Target, a bacterial 3-hydroxyacyl-[acyl-carrier-protein] dehydratase: MGKAMSSRALYDISEIEKILPHREPFLFVDRVMELEKNIRIVAEMDLSPDAPFFTGHFPGEPIMPGVLVSEALAQTGGLLIGLSCAKRRDFVLASVDIKLFAPARPGDTLRMEARLTKEFGALIQFKVAAFVDQTLIARGTLSLGERG

Starting design, a 91-residue minibinder: MSPEEIVKELGGPKLLGEYIEEAFRSGDPKAMERAAEVAAVALEMMNPFERKNLVEIVDFYDVDKELLIRLLEPYASSPDVAEFIEGLRRL

Folding the sequences together gives this model.
């Protein structure tokens, strides 16, 4: 895909569901915007005002929980691998080291980027970042452990 | 386009970070010097939160921090640029 010109999604939710095992209410990626196989991925999630995690976090000031931003980034990393490999590979989150810089709010589109950094046997490490428009929401590293 | 016009077109730290990354990935010294000039102008127009964001974004994109610091030194009489350079050194 030409990275300079495309604003259309490469993969929609129906295609994502063929790769990731996650489903409502624990699927946090709506579409894939860019992919360089085994290198990097850009994905997006629209933060519906009706998303259940806004109700309790926090009453009167809804913001996306940082742990769920981290999960969305992990799912994005899993998509990079799943879209890069013909073979189905199942993962669980093994480690998370993420700093949170700003809140993401109802109505925002969370733009998530994952870049493959290392692969050691059953562990795959990514550096990750999440943005809303020009604002950095989160960045750090995470690793996924492959399940047998 | 002037540095100021480029800064306005980019509109914020995420796209500025991408601009810097592309220049540095090119390996062209003139592109990298131009990107440092644009960054120096942008840093004086940013609020402190945006400047801190740019430090993190530059690091995320694996920009050569030592080279970027060296290219920014001519602008370091600006407190905003000096602060950004210090941010890069702490990474």
């Amino acid at each position: 895909m030409g990275k300079a010109m495309s604003s259309r999604a490469l993969y929609d939710i129906s295609e994502i569901e063929k790769i990731l095992p996650h489903r409502e209410p624990f699927l946090f990626v709506d579409r894939v915007m860019e992919l360089e196989k085994n290198i990097r991925i850009v994905a997006e999630m629209d933060l519906s005002p009706d998303a259940p995690f806004f109700t309790g976090h926090f009453p009167g000031e809804p913001i996306m929980p940082g742990v769920l931003v981290s999960e969305a980034l992990a799912q994005t990393g899993g998509l990079l691998i799943g879209l890069s490999c013909a073979k189905r590979r199942d993962f669980v989150l093994a480690s998370v080291d993420i700093k949170l810089f700003a809140p993401a709010r109802p109505g925002d589109t969370l733009r998530m980027e994952a870049r493959l950094t290392k692969e050691f046997g059953a562990l795959i490490q990514f550096k990750v970042a999440a943005f809303v428009d020009q604002t950095l929401i989160a960045r750090g590293t995470l690793s996924l452990g492959e399940r047998g | 386009m002037s540095p100021e016009e480029i800064v306005k077109e980019l509109g914020g730290p995420k796209l500025l970070g991408e601009y810097i990354e592309e220049a540095f990935r090119s390996g062209d010294p003139k592109a990298m010097e131009r990107a440092a000039e644009v960054a120096a102008v942008a840093l004086e127009m940013m609020n402190p939160f945006e400047r801190k964001n740019l430090v993190e974004i530059v690091d995320f994109y694996d920009v050569d921090k030592e080279l970027l610091i060296r290219l920014l030194e001519p602008y370091a009489s600006s407190p905003d640029v000096a602060e950004f350079i210090e941010g890069l050194r702490r990474l």

The site lies on the target's strands and neighboring loops. It combines greasy side chains (Phe101, Phe131, Leu136), charged ones (Arg111, Glu113, Arg115, Lys127, Arg139) and a polar loop residue, Gln134. The binder meets it mainly through helices 2 and 4. Residues numbered above 100 belong to the target, and the rest to the binder unless stated otherwise.

All structures and binding outcomes here are computed, not measured. Each step mutates the current lead, the best design so far, and is judged against it.

## Step 1: Glu21

Problem: Glu21, on helix 2, forms a salt bridge with the target's Arg115. Is Glu21Asn likely to make the binder stickier?

Solution: No, predicted binding is about the same, and the starting design remains the lead. Asn21 has no lasting target contact, but Asp62 picks up a salt bridge to Arg115, which may compensate.

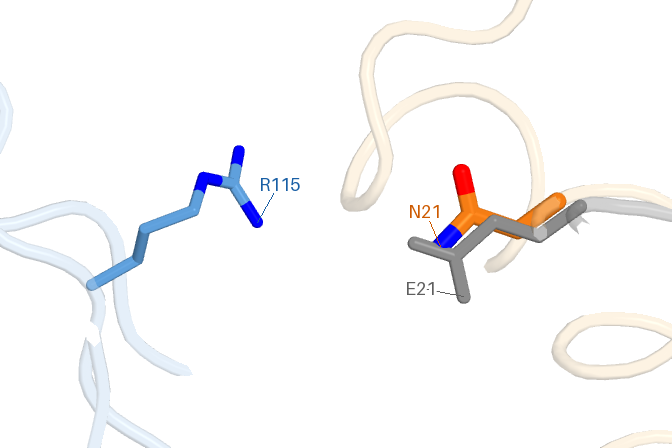
Glu21Asn near Arg115, with the old side chain in gray, the new one in orange and target residues in blue. Each close-up shows one of several predicted models, with close polar atoms joined by dashes; a bond that most other predictions lack is treated as absent in the text.

## Step 2: Pro13

Problem: Pro13, on helix 2, rests against Gln134. Is it true that Pro13Ile would leave binding unaffected?

Solution: No, predicted binding drops, so proline stays. Ile13 only grazes Gln134, and backbone hydrogen bonds linking Leu10 to Gln134 and Asn53 to Leu136 disappear. Proline's rigid ring may hold this stretch in a shape that fits the target.

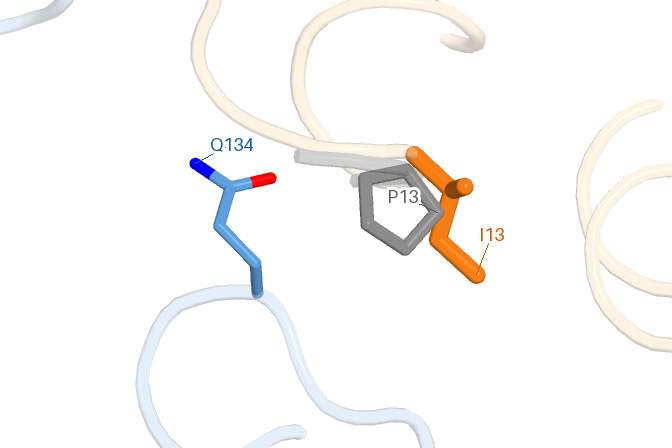
Pro13Ile beside the target's Gln134.

## Step 3: Leu15 and Arg25

Problem: On helix 2, Leu15 touches Gln134 and hydrogen-bonds to it through the backbone, while Arg25 sits near the similarly charged Arg115. Does Leu15Phe + Arg25Tyr compromise binding?

Solution: Yes, severely in the prediction, and the pair is dropped. The binder shifts, and Tyr25 finds no stable partner. Phe15 still touches Gln134, but the hydrogen bonds from positions 10 and 15 are gone. That loosened grip probably outweighs any relief from charge repulsion.

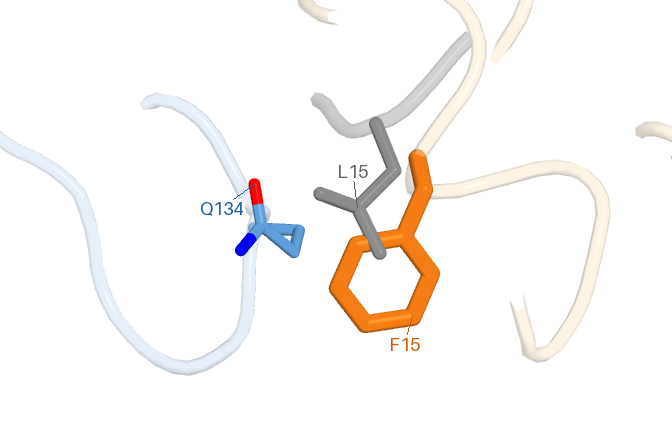
Leu15Phe beside the target's Gln134.

## Step 4: Gly11 and Phe60

Problem: Gly11, in a loop, brushes Gln134. Phe60, on helix 4, lies across Glu113, Arg115, Lys127, Val128 and Ala129. Can Gly11Tyr + Phe60Glu out-bind the current lead?

Solution: No, its predicted binding falls far short, and it is discarded. The binder cannot be placed reliably. Burying a charge where a ring sat could be costly, as could losing a flexible loop glycine.

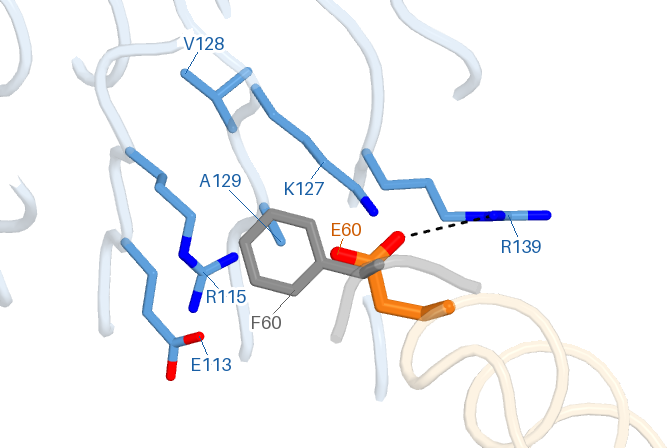
Phe60Glu among the target's Glu113, Arg115, Lys127, Val128, Ala129 and Arg139.

## Step 5: Glu21 and Glu56

Problem: Glu21 pairs with Arg115. Glu56, on helix 4, leans on Phe101, Leu136 and Arg139 and forms a salt bridge with that arginine. Would Glu21Val + Glu56Phe help or hurt?

Solution: Neither, really, according to the prediction, so the lead stands. Both salt bridges go, but Phe56 lies against Phe101 and Arg139, and Ile57 reaches Leu136. Aromatic packing may make up for the lost charge pairing.

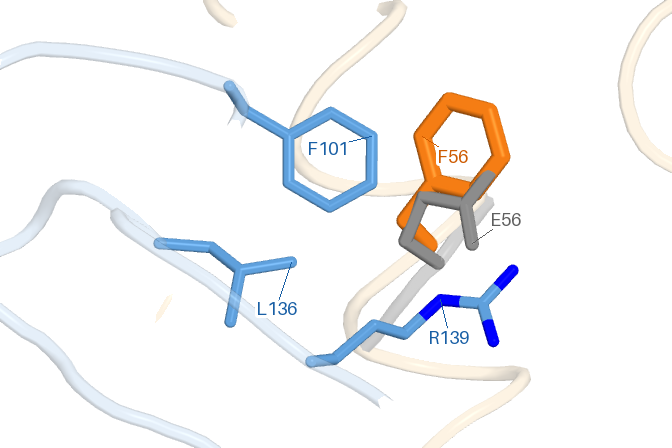
Glu56Phe with the target's Phe101, Leu136 and Arg139.

## Step 6: Leu10 and Glu56

Problem: Leu10, on helix 1, makes a backbone hydrogen bond to Gln134, and Glu56 both touches and pairs with Arg139. Is Leu10His + Glu56Leu likely to make the binder stickier?

Solution: No, it is likely less sticky and is set aside. Leu56 keeps glutamate's neighbors without the salt bridge, and His10 loses the bond to Gln134. Either loss could be responsible.

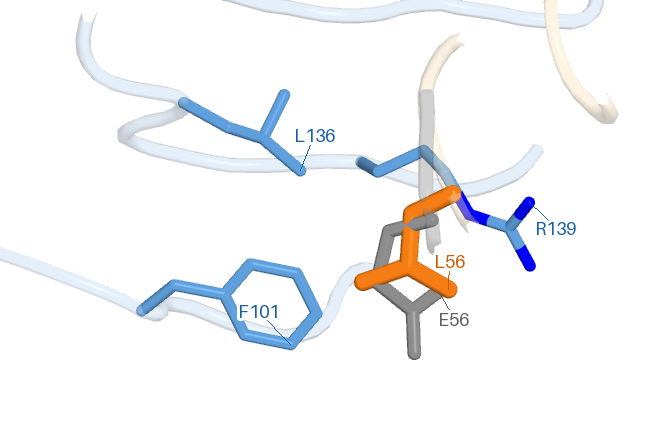
Glu56Leu with the target's Phe101, Leu136 and Arg139.

## Step 7: Gly12 and Phe60

Problem: Gly12, in the loop before helix 2, hardly reaches Gln134, while Phe60 covers the strand surface around Val128. Is it true that Gly12Gln + Phe60Thr would leave binding unaffected?

Solution: No, predicted binding plunges, and neither mutation is kept. No dependable bound arrangement emerges. Threonine may be too small to replace the ring, though Gln12 could also contribute.

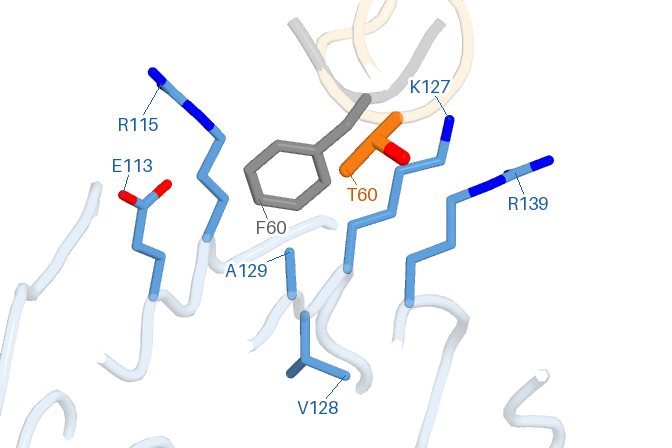
Phe60Thr among the target's Glu113, Arg115, Lys127, Val128, Ala129 and Arg139.

## Step 8: Asp62

Problem: Asp62, in the loop after helix 4, forms a salt bridge with Lys127. Does Asp62Ser compromise binding?

Solution: No, predicted binding is intact, though a tie leaves the lead in place. Ser62 hydrogen-bonds to Lys127, suggesting that a small polar partner is enough here.

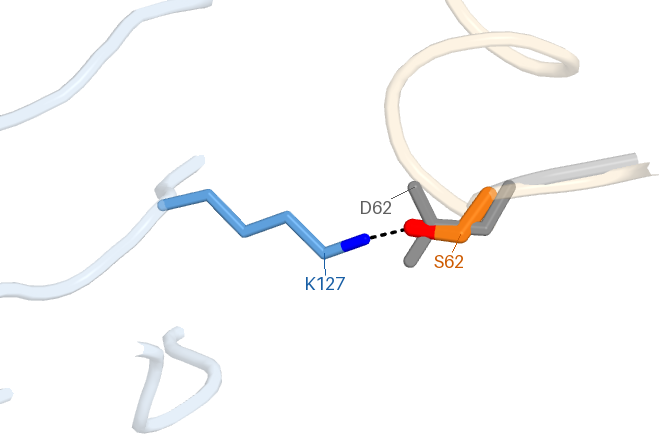
Asp62Ser beside the target's Lys127.

## Step 9: Gly12 and Lys14

Problem: Gly12 skims Gln134. Lys14, on helix 2, contacts Phe131 and Gln134 but brings its positive charge close to Arg111. Can Gly12Phe + Lys14Tyr out-bind the current lead?

Solution: Yes, it is predicted to, and it becomes the lead. Tyr14 keeps lysine's partners and now rests against Arg111 and hydrogen-bonds to it. Both new residues add backbone hydrogen bonding with Gln134. Turning repulsion into attraction plausibly helps, but the credit belongs to the pair.

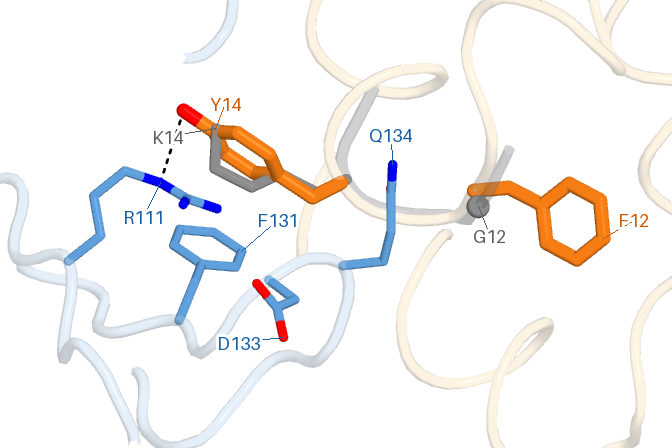
Gly12Phe + Lys14Tyr with the target's Arg111, Phe131, Asp133 and Gln134.

## Step 10: Phe60

Problem: In the current lead, Phe60 touches Arg139 as well as its earlier neighbors. Would Phe60Val help or hurt?

Solution: It hurts predicted binding badly, so phenylalanine stays. The binder again has no reliable placement, this time from one mutation. Valine is greasy but short, so the patch seems to need a broad, flat side chain, which also fits the glutamate and threonine results.

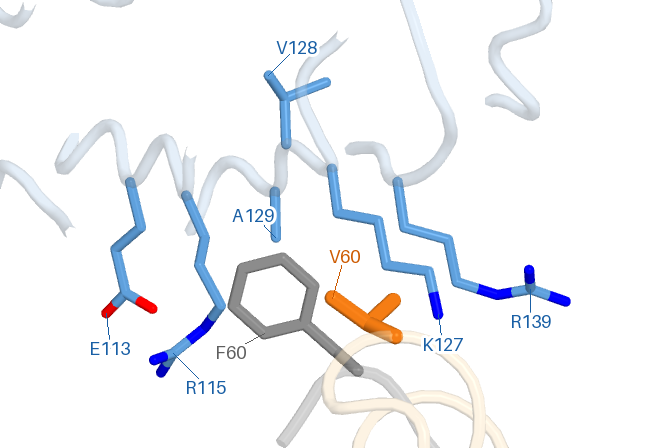
Phe60Val among the target's Glu113, Arg115, Lys127, Val128, Ala129 and Arg139.

## Step 11: Asn53

Problem: Asn53, on helix 4, touches Leu136 and hydrogen-bonds to its backbone. Is Asn53Gln likely to make the binder stickier?

Solution: Yes, likely stickier, and this becomes the lead. Gln53 keeps those contacts and also meets Thr135, while Ile57 settles against Leu136. The extra methylene probably gives a closer fit while preserving the amide's hydrogen bond.

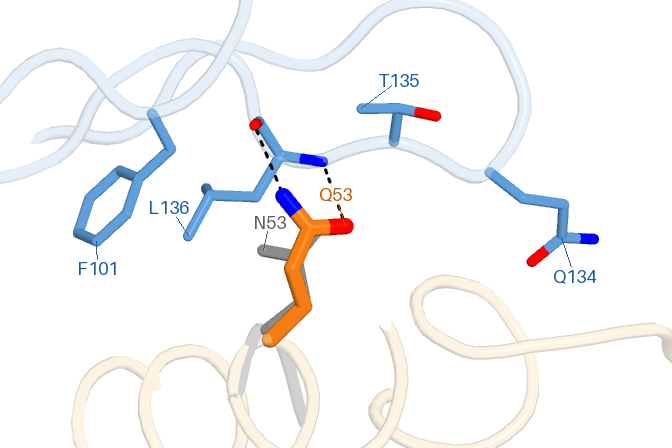
Asn53Gln with the target's Phe101, Gln134, Thr135 and Leu136.

## Step 12: Gly11 and Glu21

Problem: Gly11 makes only glancing contact with Gln134, as Glu21 now does with Arg115. Is it true that Gly11His + Glu21Ala would leave binding unaffected?

Solution: No, predicted binding drops, and the lead stands. Ala21 has no lasting contact. His11 presses against Gln134, but Leu10 and Phe12 lose their bonds to that residue, and Tyr14 its bond to Arg111. Earlier variants tolerated losing Glu21, so loop distortion by histidine is the likelier cause.

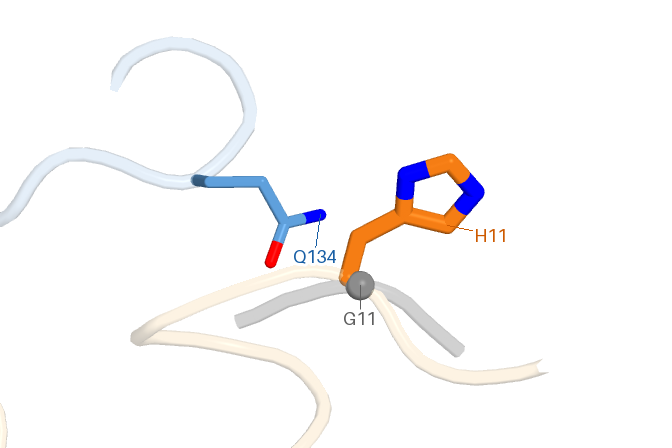
Gly11His beside the target's Gln134.

## Step 13: Phe12 and Ile57

Problem: Phe12 hydrogen-bonds to Gln134 through the backbone, and Ile57, on helix 4, nestles against Phe131 and Leu136. Does Phe12Tyr + Ile57Phe compromise binding?

Solution: Yes, predicted binding is heavily compromised, and the pair is rejected. Both residues keep the same partners, so the contacts do not explain the drop. Crowding by the ring at 57 is one untested possibility.

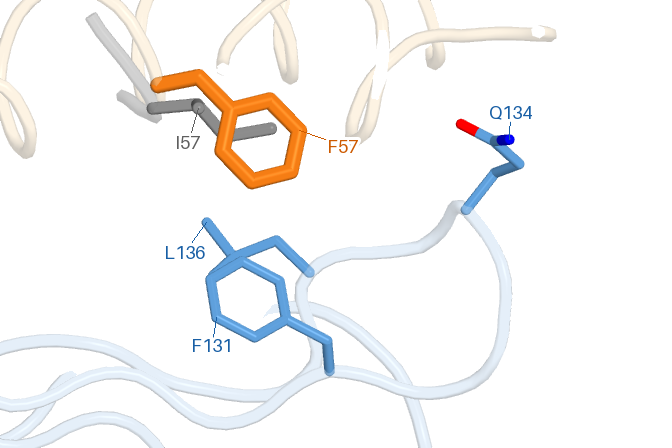
Ile57Phe with the target's Phe131, Gln134 and Leu136.

## Step 14: Glu56

Problem: Glu56 lies along Phe101, Leu136 and Arg139, holding the arginine by a salt bridge and a backbone hydrogen bond. Can Glu56Gly out-bind the current lead?

Solution: No, it is predicted to fall far short, so glutamate stays. Of its contacts, only the backbone bond survives. Given the tie with phenylalanine in step 5, lost bulk may matter more than lost charge. Glycine also tends to destabilize helices.

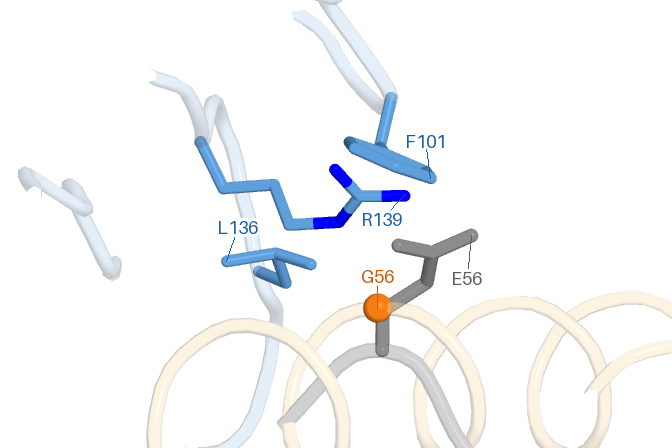
Glu56Gly with the target's Phe101, Leu136 and Arg139.

## Step 15: Tyr61

Problem: Tyr61, on helix 4, rests against Arg115. Would Tyr61Arg help or hurt?

Solution: It hurts predicted binding sharply and is not kept. Arg61 gains a salt bridge to Glu113 but sits near the positive Arg115. The binder shifts, and Leu10, Tyr14 and Leu15 each lose a backbone bond to Gln134. A local charge change apparently unseats the other end of the interface.

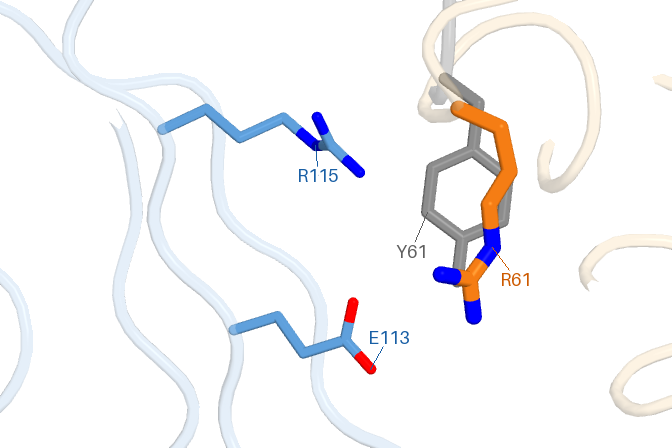
Tyr61Arg with the target's Glu113 and Arg115.

## Step 16: Gly11 and Asp62

Problem: Gly11 lightly touches Gln134, and Asp62 pairs with Lys127. Is Gly11Tyr + Asp62Tyr likely to make the binder stickier?

Solution: No, it is likely far less sticky and is dropped. No trustworthy complex is predicted. Every variant replacing Gly11 has fared worse, which casts suspicion there, but a bulky ring at 62 may also fit poorly.

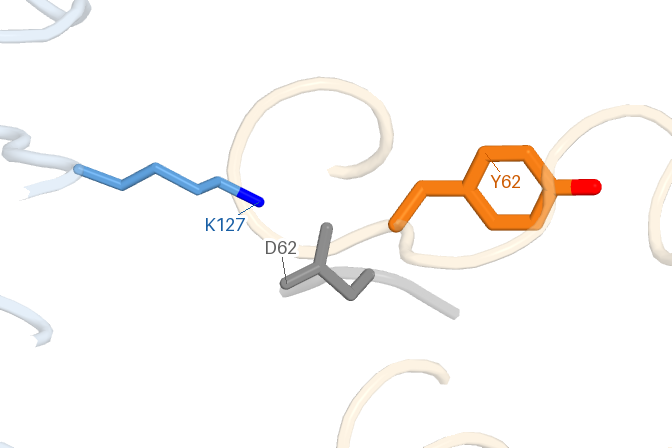
Asp62Tyr beside the target's Lys127.

## Step 17: Glu18 and Glu21

Problem: On helix 2, Glu18 sits close to the target's equally negative Glu113, and Glu21 scarcely reaches Arg115. Is it true that Glu18Lys + Glu21Ala would leave binding unaffected?

Solution: No, predicted binding rises, and this becomes the lead. Neither new residue holds a lasting target contact, but Tyr14 and Tyr61 both gain hydrogen bonds to Glu113. Removing nearby negative charge may let the tyrosines engage it, although the two mutations' shares are unknown.

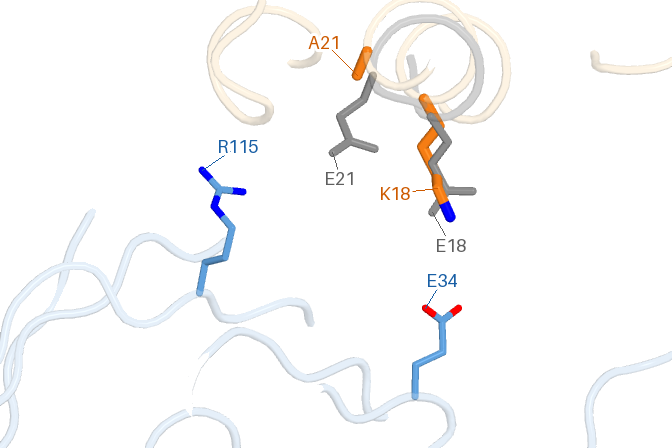
Glu18Lys + Glu21Ala with the target's Glu34 and Arg115.

## What this target wants

The best design overall carries Gly12Phe + Lys14Tyr + Glu18Lys + Glu21Ala + Asn53Gln. It has a confidently modelled interface and is predicted to bind far better than the start.

Final design: MSPEEIVKELGFPYLLGKYIAEAFRSGDPKAMERAAEVAAVALEMMNPFERKQLVEIVDFYDVDKELLIRLLEPYASSPDVAEFIEGLRRL

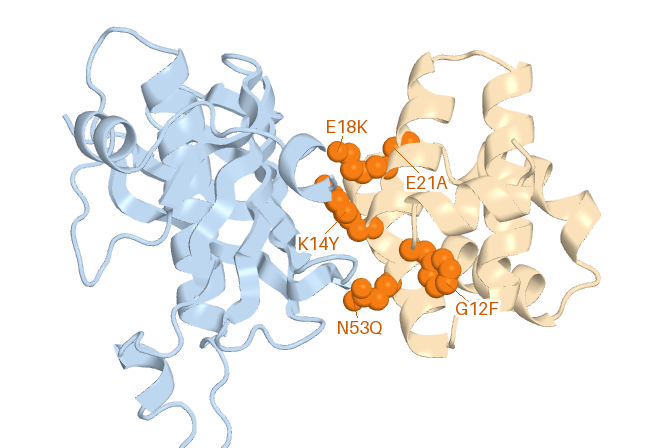
The final complex, with the target in pale blue, the binder in pale orange and side chains that differ from the start as orange spheres.

The predictions favor a binder that grips the target's Gln134 with backbone hydrogen bonds from positions 10, 12, 14 and 15. Keep Pro13, and probably Gly11 and Leu15, which seem to support that shape. Tyrosine at 14, introduced together with Phe12, suits the surface formed by Arg111, Glu113 and Phe131.

On helix 4, they favor phenylalanine at 60 over the target's strands, glutamine at 53 to reach Thr135 and Leu136, and a substantial side chain at 56, glutamate or perhaps phenylalanine, against Phe101 and Arg139. Ile57 and Tyr61 are best left alone, while 62 accepts a small polar residue.

The changes to avoid are shrinking Phe60, stripping position 56 down to glycine and putting arginine at 61. Like charges facing Arg111 or Glu113 also appear worth removing. Salt bridges alone are a poor guide: those at 21 and 62 can go with little predicted cost, and a new one at 61 comes with a large loss.